# Side-chain edits at the interface of a minibinder and a DUF4406 protein

## The starting design

The starting design was a 93-residue minibinder, modelled against a DUF4406 domain-containing protein from Pseudoramibacter alactolyticus.

Target sequence: MAEQRIYIVGKITGLPRAVYQRNFEVVEDRLKRKGYVVVNPVKMIAGIGEAVFTYDEIMRVCLAALKTCDAIYLTKGWEDSRGAKIEKAEALKRGLIILEA

Starting binder sequence: MARRRRRRRRRPPLSPEERDRRLRAMRRILRDFIEEDGIRIEVEPEDPLHFRLRARNNETSFSVIVPFESERAHRLFRRIVEDAAREFLEGRR

Predicted structure:
């Protein structure tokens, strides 16, 4: 049986690191309690050492992870983020479900 | 820069009969959800390849965009709708 995997898309630009980290963690915890496998890109990038990579390289890593998923979850405020718009467009192109908060 | 192979996989829209069949299947899923009182549901085409469901009550709402053609996506959609219905009507635990 295939695991159902959800990628979290949300606003990072213009928010303090602690704020967007917490925003993504809240969503991740909620989705995990429902039994989904969750890709939290903020947590993923922090784990690989985000200071080493350029923004474009980070986006490539994020999009690669997104491509393994069955759905994306759009957090409130996502429209204000260029990265989130790119991620939504990719999800639509790949036929993923788009969950909007 | 052009993204090489992803653009060439455009598929033609579903026939009207196939779209109608899939919308009926989605309505069956939504019907189970609707029978849980107090929730308003709207289903509209989003683009030629996707439909959008909006569900709302007095205090909250959610929206889902779903491709017409993916059986895998439809199974996940059903699960999402069922989970949401449970949360709305069982006191949001």
């Amino acid at each position: 049986m295939a695991e159902q995997r959800i990628y979290i898309v949300g606003k990072i630009t213009g928010l303090p690191r602690a704020v967007y980290q917490r925003n993504f963690e809240v969503v991740e915890d909620r989705l995990k309690r429902k039994g989904y496998v969750v890709v939290n890109p903020v947590k993923m990038i922090a784990g690989i050492g985000e200071a080493v990579f350029t923004y474009d390289e980070i986006m490539r890593v994020c999009l690669a992870a997104l491509k393994t998923c069955d759905a994306i979850y759009l957090t409130k405020g996502w429209e204000d983020s260029r990265g989130a718009k790119i991620e939504k467009a990719e999800a639509l192109k790949r036929g993923l479900i788009i969950l909007e908060a | 820069m052009a993204r090489r192979r992803r653009r060439r996989r455009r598929r033609p829209p579903l026939s009207p009969e196939e779209r109608d069949r899939r919308l009926r299947a989605m309505r069956r899923i939504l019907r189970d959800f609707i029978e849980e009182d107090g929730i308003r549901i709207e289903v509209e085409p989003e683009d030629p390849l996707h439909f959008r469901l909006r569900a709302r009550n007095n205090e909250t709402s959610f929206s889902v965009i779903v491709p017409f053609e993916s059986e895998r996506a439809h199974r996940l959609f059903r699960r999402i709708v069922e989970d949401a219905a449970r949360e709305f009507l069982e006191g949001r635990r």

Nothing was tested at the bench: the structures and all effects on binding were computed predictions.

The binder's third strand paired with the target's C-terminal strand, through backbone hydrogen bonds from binder Ser63 to target Glu100 and from binder Ile65 to target Ile98. From the second strand, binder His50 and Arg52 reached target Leu92 and Glu100, respectively. The binder's second helix covered target Ile97, Leu99 and Tyr36, with salt bridges from binder Arg72 to target Asp70 and from binder Glu87 to target Lys34.

Each variant was built by editing the best binder so far, called the incumbent, and was compared with it.

## The paired strand and the second helix

The first variant changed valine 64 to lysine, on the third strand, where the valine had packed against target Leu99. The edit was predicted to be deleterious and was dropped. No reliable binding pose emerged, so the lysine's contacts were unknown. A charged group was probably ill suited to this hydrophobic face of the target strand.

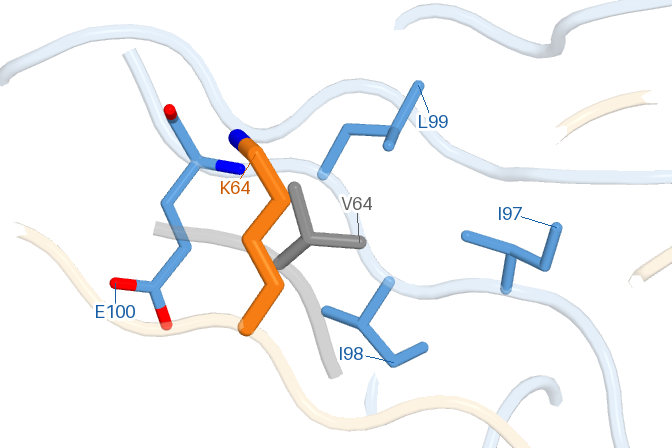
Valine 64 to lysine beside target Ile97, Ile98, Leu99 and Glu100, with the old side chain in gray, the new in orange and target residues in blue. These views use one predicted model apiece and draw its polar contacts as dashes; only those that persist from model to model count as bonds in the text.

In the second helix, the edit of leucine 76 to methionine replaced a side chain that had rested on target Gln4, Tyr36, Asp70 and Ile97. It was predicted to be beneficial, and this variant became the incumbent. Met76 kept those partners and also reached target Ile6 and Ala71. Its longer, unbranched side chain seemed able to extend farther into the hollow between them while remaining nonpolar.

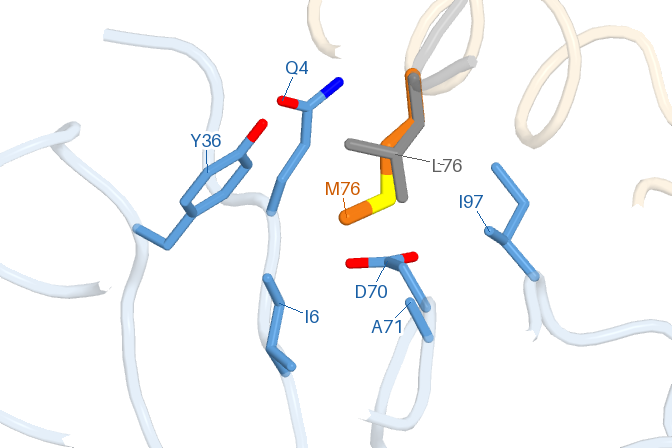
Leucine 76 to methionine among target Gln4, Ile6, Tyr36, Asp70, Ala71 and Ile97.

The next variant combined histidine 50 to glycine, arginine 52 to lysine, phenylalanine 77 to methionine and glutamate 87 to leucine. His50 had packed on target Leu92 and hydrogen-bonded to its backbone, while Phe77 had only grazed target Ile97. Arg52 and Glu87 had formed salt bridges with target Glu100 and Lys34, respectively. The set was predicted to be strongly deleterious and was discarded. The complex could not be modelled with confidence. Losing both the histidine side chain and the charge at position 87 may have weakened separate edges of the interface, but no single edit could be blamed.

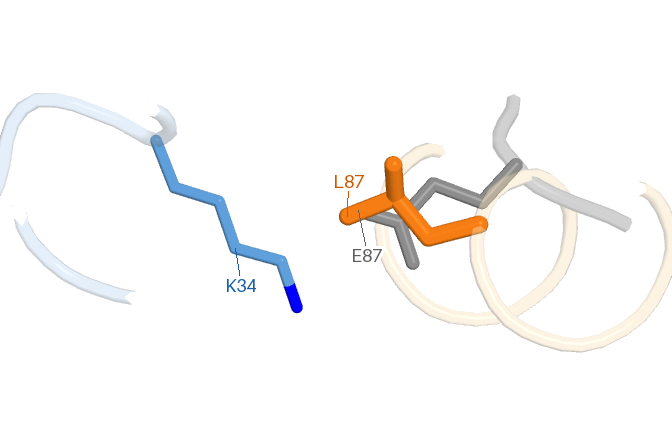
Glutamate 87 to leucine near target Lys34, with the variant laid onto the earlier design's pose.

Phenylalanine 77 to alanine was then paired with aspartate 83 to glutamate. In the incumbent, Phe77 had made marginal contact with target Ile97, and Asp83 with target Lys34 and Tyr36. The pair was predicted to be strongly beneficial and was carried forward. Both new residues touched the same partners just as lightly, and binder Val66 lost its packing on target Ile97, so the contacts did not explain the gain. Removing a bulky ring may have let the helix settle, or the longer acid may have suited the nearby lysine.

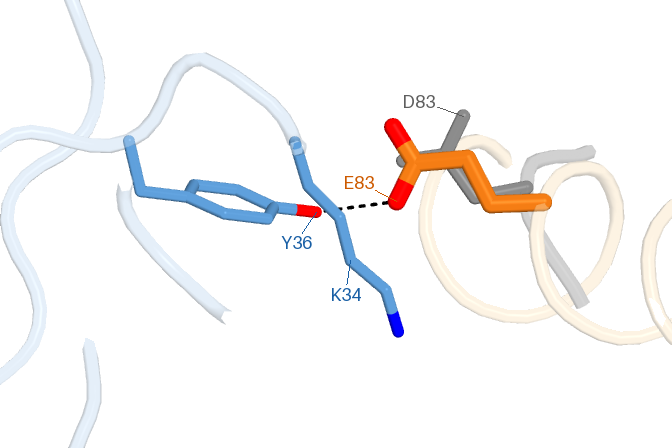
Aspartate 83 to glutamate beside target Lys34 and Tyr36.

On the third strand, valine 64 to leucine was tried with proline 67 to asparagine. Val64 by then only brushed target Ile97, Ile98 and Leu99, and Pro67 lay against target Gly95. The predicted effect was neutral, leaving the incumbent in place. Leu64 packed on target Ile97 and Leu99, and Asn67 still met Gly95. Binder Phe62 gained packing on target Leu99 while binder Ile80 lost it, which suggested that the larger side chain had mostly redistributed contact.

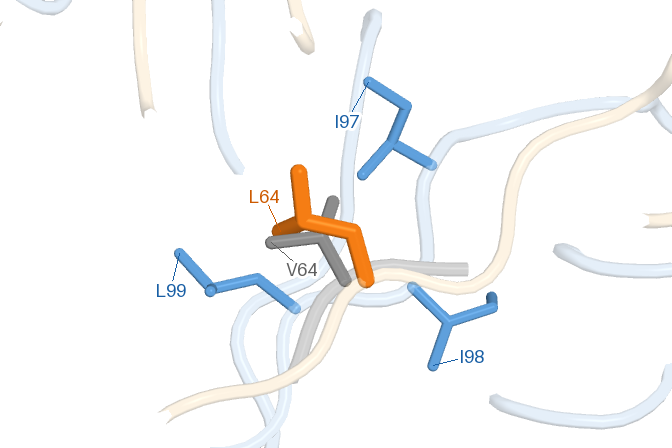
Valine 64 to leucine against target Ile97, Ile98 and Leu99.

Glutamate 87 to aspartate shortened the helix residue that had formed a salt bridge with target Lys34. This edit was predicted to be neutral and was not retained. Asp87 made the same bridge, presumably because the flexible lysine could meet an acid of either length.

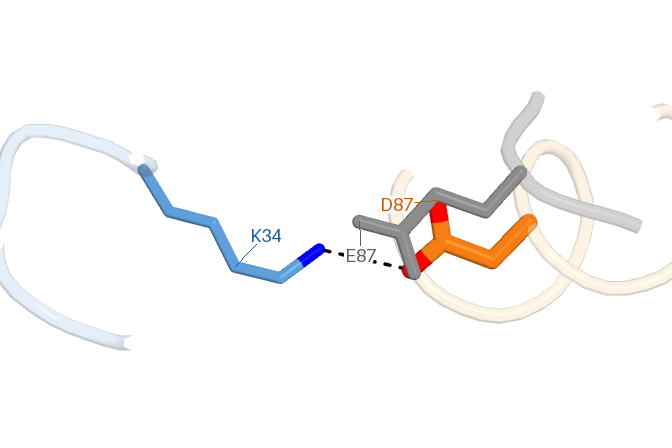
Glutamate 87 to aspartate opposite target Lys34.

## The surface around target Ile97 and Leu99

Arginine 8 to tyrosine, in the N-terminal loop, was combined with phenylalanine 62 to methionine, on the third strand. Arg8 had no lasting contact with the target, and Phe62 had lightly touched target Glu100. Together the edits were predicted to be beneficial, and both entered the incumbent. Tyr8 made no steady contact either, whereas Met62 skimmed target Leu99 as well as Glu100. A flexible nonpolar chain may have fitted better beside the leucine, although so small a change in contact could not establish which edit mattered.

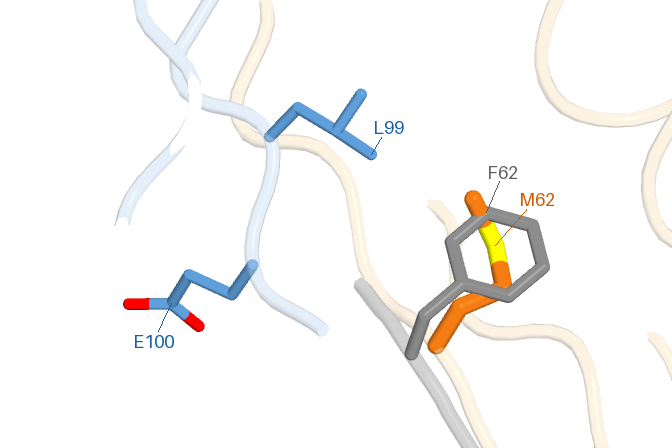
Phenylalanine 62 to methionine near target Leu99 and Glu100.

Methionine 76 to leucine and alanine 77 to phenylalanine restored the starting residues at these helix positions. Met76 had occupied the hollow formed by target Gln4, Ile6, Tyr36, Asp70, Ala71 and Ile97, and Ala77 had grazed Ile97. The reversal was predicted to be strongly deleterious and was rejected. Leu76 no longer reached target Ile6 or Ala71, and Phe77 remained marginal. Binder Val66 and Ile80 gained packing on target Ile97, as did binder Val64 on target Leu99, but this evidently did not compensate. The result agreed with the earlier advantage of methionine and was consistent with a preference for a small neighbour.

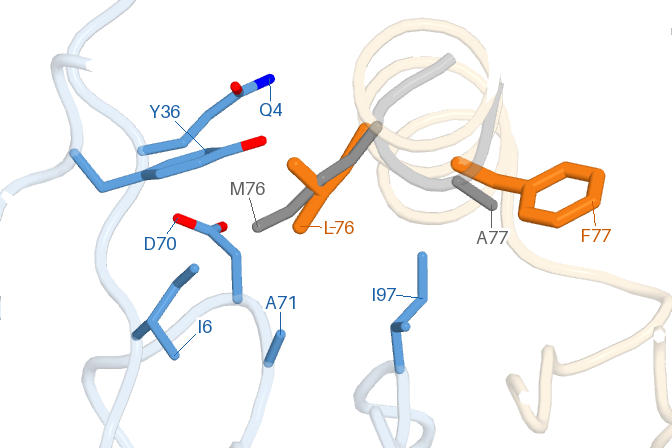
Methionine 76 to leucine and alanine 77 to phenylalanine, with target Gln4, Ile6, Tyr36, Asp70, Ala71 and Ile97.

Another variant carried arginine 9 to alanine, serine 61 to glycine, isoleucine 65 to alanine and methionine 76 to glutamine. Arg9 had no steady partner, and Ser61 had brushed target Ala101. Ile65 had both packed on and hydrogen-bonded to target Ile98, while Met76 had filled its hollow. The prediction was strongly deleterious, and the incumbent stood. The binder adopted a different pose, in which Gln76 and Ala9 made no steady target contact and Gly61 grazed target Glu100. Ala65 kept the backbone bond but lost the packing. A polar amide at position 76 and a truncated side chain at 65 had plausibly removed hydrophobic anchors from both helix and strand.

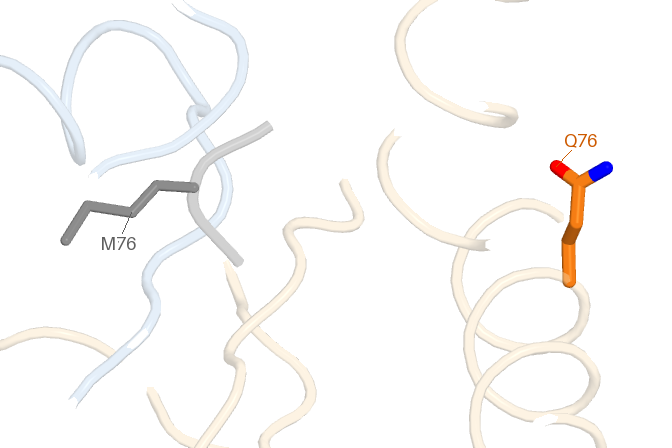
Methionine 76 to glutamine, with the old binder laid onto the new pose and no target residue close enough to draw.

Arginine 7 to methionine, in the N-terminal loop, accompanied glutamate 71 to proline, isoleucine 80 to leucine and alanine 84 to glutamate in the second helix. Of the old residues, only Ile80 had a steady contact, with target Leu99. This combination was predicted to be beneficial and became the incumbent. Leu80 packed on target Tyr36 as well as Leu99, and Glu84 formed salt bridges with target Arg30 and Lys34 while also lying against Leu99. Met7 and Pro71 found no steady partners. Elsewhere, binder Met62 settled onto target Leu99, and binder Ser63 lost its side-chain hydrogen bond to target Glu100. The added charge pairing and broader packing were likely explanations, though neither was tested alone.

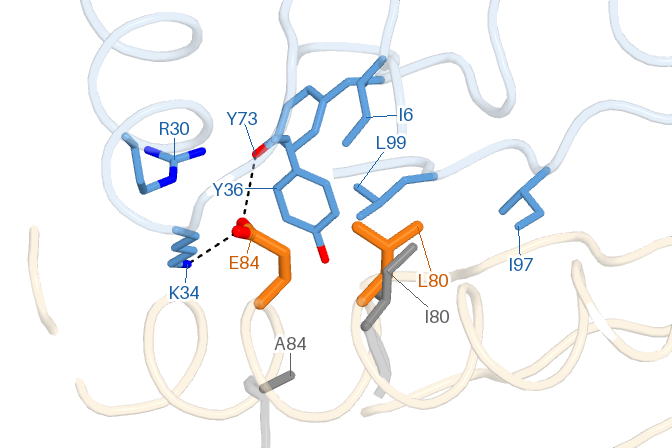
Isoleucine 80 to leucine and alanine 84 to glutamate, with target residues including Arg30, Lys34, Tyr36 and Leu99.

## The third strand and the periphery

Methionine 62 to phenylalanine was tested with serine 63 to threonine. Met62 had packed on target Leu99, and Ser63 had paired with the backbone of target Glu100. These edits were predicted to be deleterious and were set aside. Thr63 preserved the backbone bond, but Phe62 only skimmed target Leu99, Glu100 and Ala101. Binder Arg52 lost its bridge to target Glu100, and binder Ile65 and Leu80 lost their packing on target Ile98 and Leu99, respectively. The rigid ring, the branched threonine or both may have disturbed the fit between the strands.

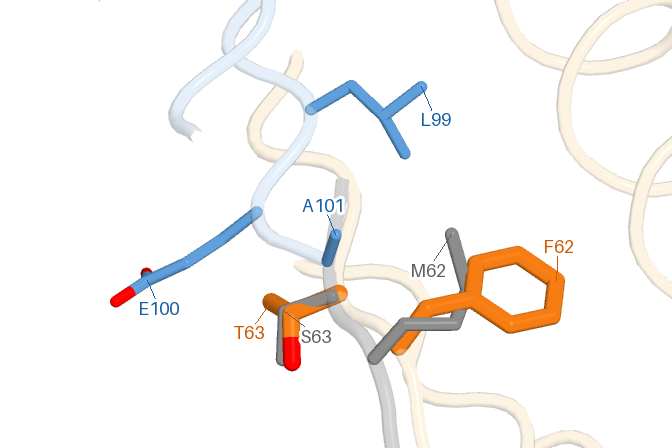
Serine 63 to threonine and methionine 62 to phenylalanine along target Leu99, Glu100 and Ala101.

A broader variant comprised methionine 62 to isoleucine, serine 63 to glycine, proline 67 to aspartate and arginine 72 to isoleucine. The old residues had supplied, in that order, packing on target Leu99, a backbone bond to Glu100, packing on Gly95 and a salt bridge with Asp70. It was predicted to be strongly deleterious and went no further. No dependable pose was obtained. Glycine may have loosened the strand, and isoleucine could not replace the arginine's charge, but the individual effects remained unresolved.

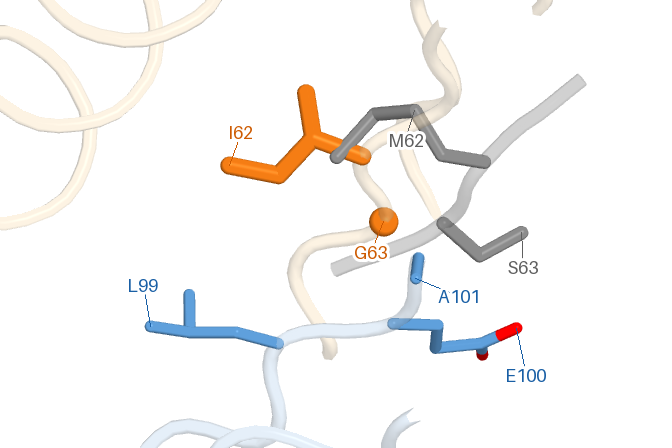
Serine 63 to glycine and methionine 62 to isoleucine beside target Leu99, Glu100 and Ala101.

Isoleucine 39 to leucine, in a loop, and valine 43 to isoleucine, in the first strand, altered residues that had no steady contact with the target. The pair was predicted to be strongly deleterious and was not kept. Neither replacement engaged the target. Binder Arg79 lost a hydrogen bond to target Tyr36, while binder Ser63 regained one to target Glu100. These shifts hardly explained so large an effect, which may have arisen from packing within the binder.

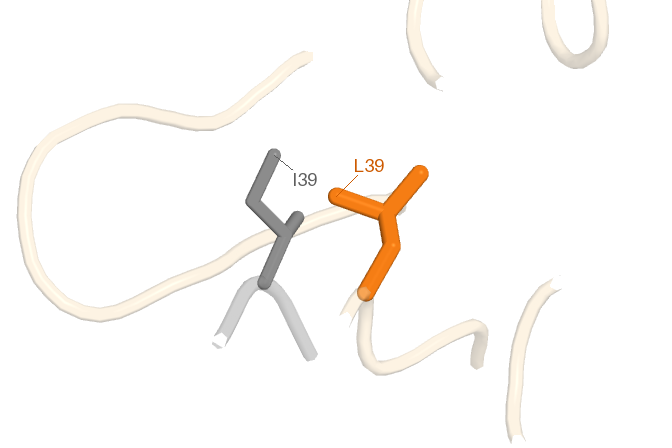
Isoleucine 39 to leucine, with no target residue close enough to draw.

Threonine 60 to glycine was combined with methionine 62 to phenylalanine, serine 63 to threonine and valine 64 to isoleucine. Thr60, in a loop, had grazed target Lys76. Met62 had packed on target Leu99, Ser63 had paired with target Glu100, and Val64 had brushed target Ile97, Ile98 and Leu99. The outcome was predicted to be strongly deleterious, so the incumbent remained. Ile64 packed on target Leu99 and Thr63 held the backbone bond, but Gly60 lost contact and Phe62 touched only lightly. As in the earlier variant with Phe62 and Thr63, binder Arg52 lost its salt bridge and binder Leu80 came away from target Leu99. The recurrence implicated that pair, with the loop glycine or Ile64 perhaps adding to the cost.

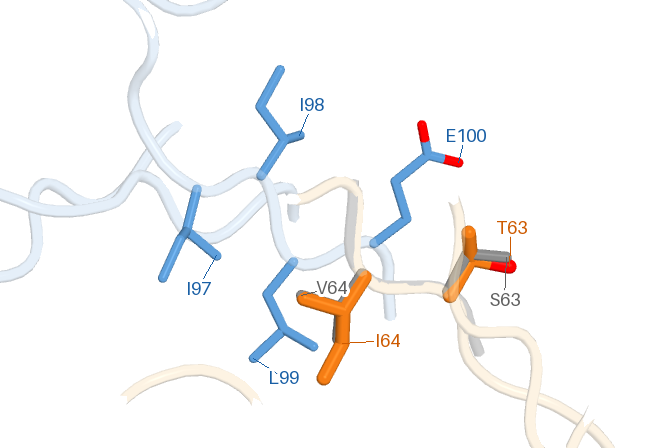
Serine 63 to threonine and valine 64 to isoleucine along target Ile97, Ile98, Leu99 and Glu100.

Arginine 10 to leucine changed an N-terminal loop residue with no persistent target partner. The edit was predicted to be neutral and was not adopted. Leu10 also lacked steady contact, and although binder Tyr8 now packed on target Lys93, that peripheral contact appeared to add little.

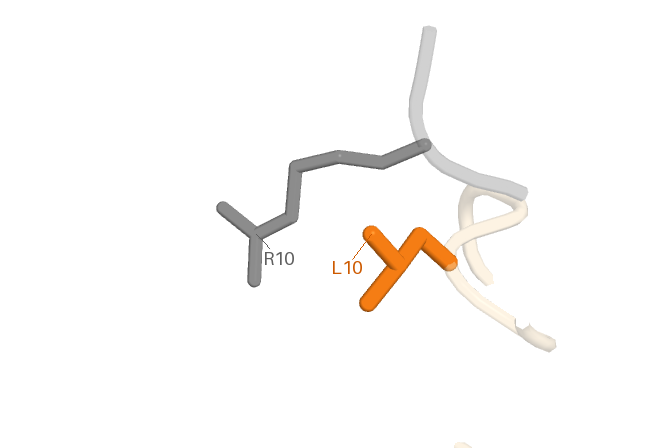
Arginine 10 to leucine, with the old binder laid onto the new pose and no target residue close enough to draw.

In the first helix, aspartate 37 to proline replaced another residue without steady target contact. It was predicted to be deleterious, and the incumbent was retained. Pro37 did not engage the target, and binder Ser63 regained its hydrogen bond to target Glu100, so the contacts did not account for the loss. Proline lacks a backbone amide hydrogen and may have strained the helix.

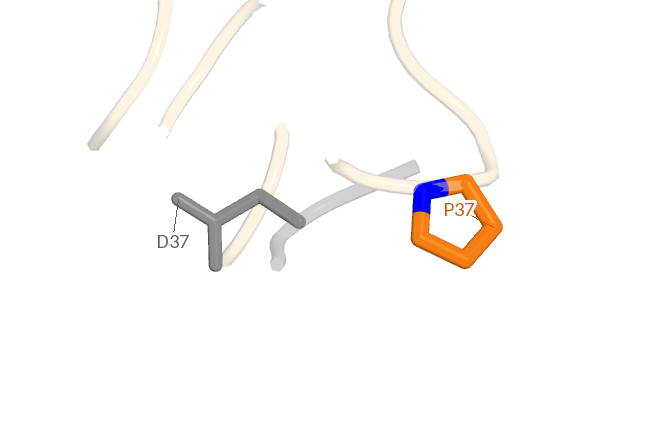
Aspartate 37 to proline, with the old binder laid onto the new pose and no target residue close enough to draw.

## The resulting interface

The best design overall carried Met7, Tyr8, Met62, Pro71, Met76, Ala77, Leu80, Glu83 and Glu84 in place of the starting residues. Its interface was modelled with confidence, and its edits together were predicted to be strongly beneficial relative to the start.

Final binder sequence: MARRRRMYRRRPPLSPEERDRRLRAMRRILRDFIEEDGIRIEVEPEDPLHFRLRARNNETSMSVIVPFESPRAHRMARRLVEEEAREFLEGRR

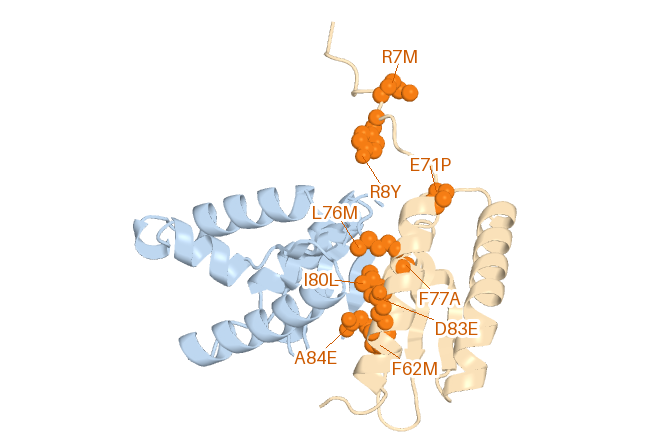
The whole final complex, with the target in pale blue, the binder in pale orange and side chains that differ from the start as orange spheres.

The predictions favored a binder that paired with the target strand through Ser63 and Ile65 and covered the adjacent surface with nonpolar side chains. The clearest preference was for methionine at binder position 76, in the hollow by target Ile6, Tyr36 and Ile97. Binder Met62 and Leu80 on target Leu99, and a small residue at position 77, were also favored, though only in combination with other edits.

Around this core, the favored design matched the target's charges. Binder Glu83, Glu84 and Glu87 faced the patch formed by target Arg30, Lys34 and Tyr36, with aspartate serving equally at 87. Binder Arg52 and Arg72 paired with target Glu100 and Asp70, respectively, and binder Arg79 hydrogen-bonded to target Gln4 and Tyr36.

The predictions disfavored lysine at binder position 64, proline at 37 and the pairing of Phe62 with Thr63. They also argued against sets of edits that made position 76 polar or stripped out salt bridges, and against assuming that conservative changes away from the interface, as at positions 39 and 43, would be harmless.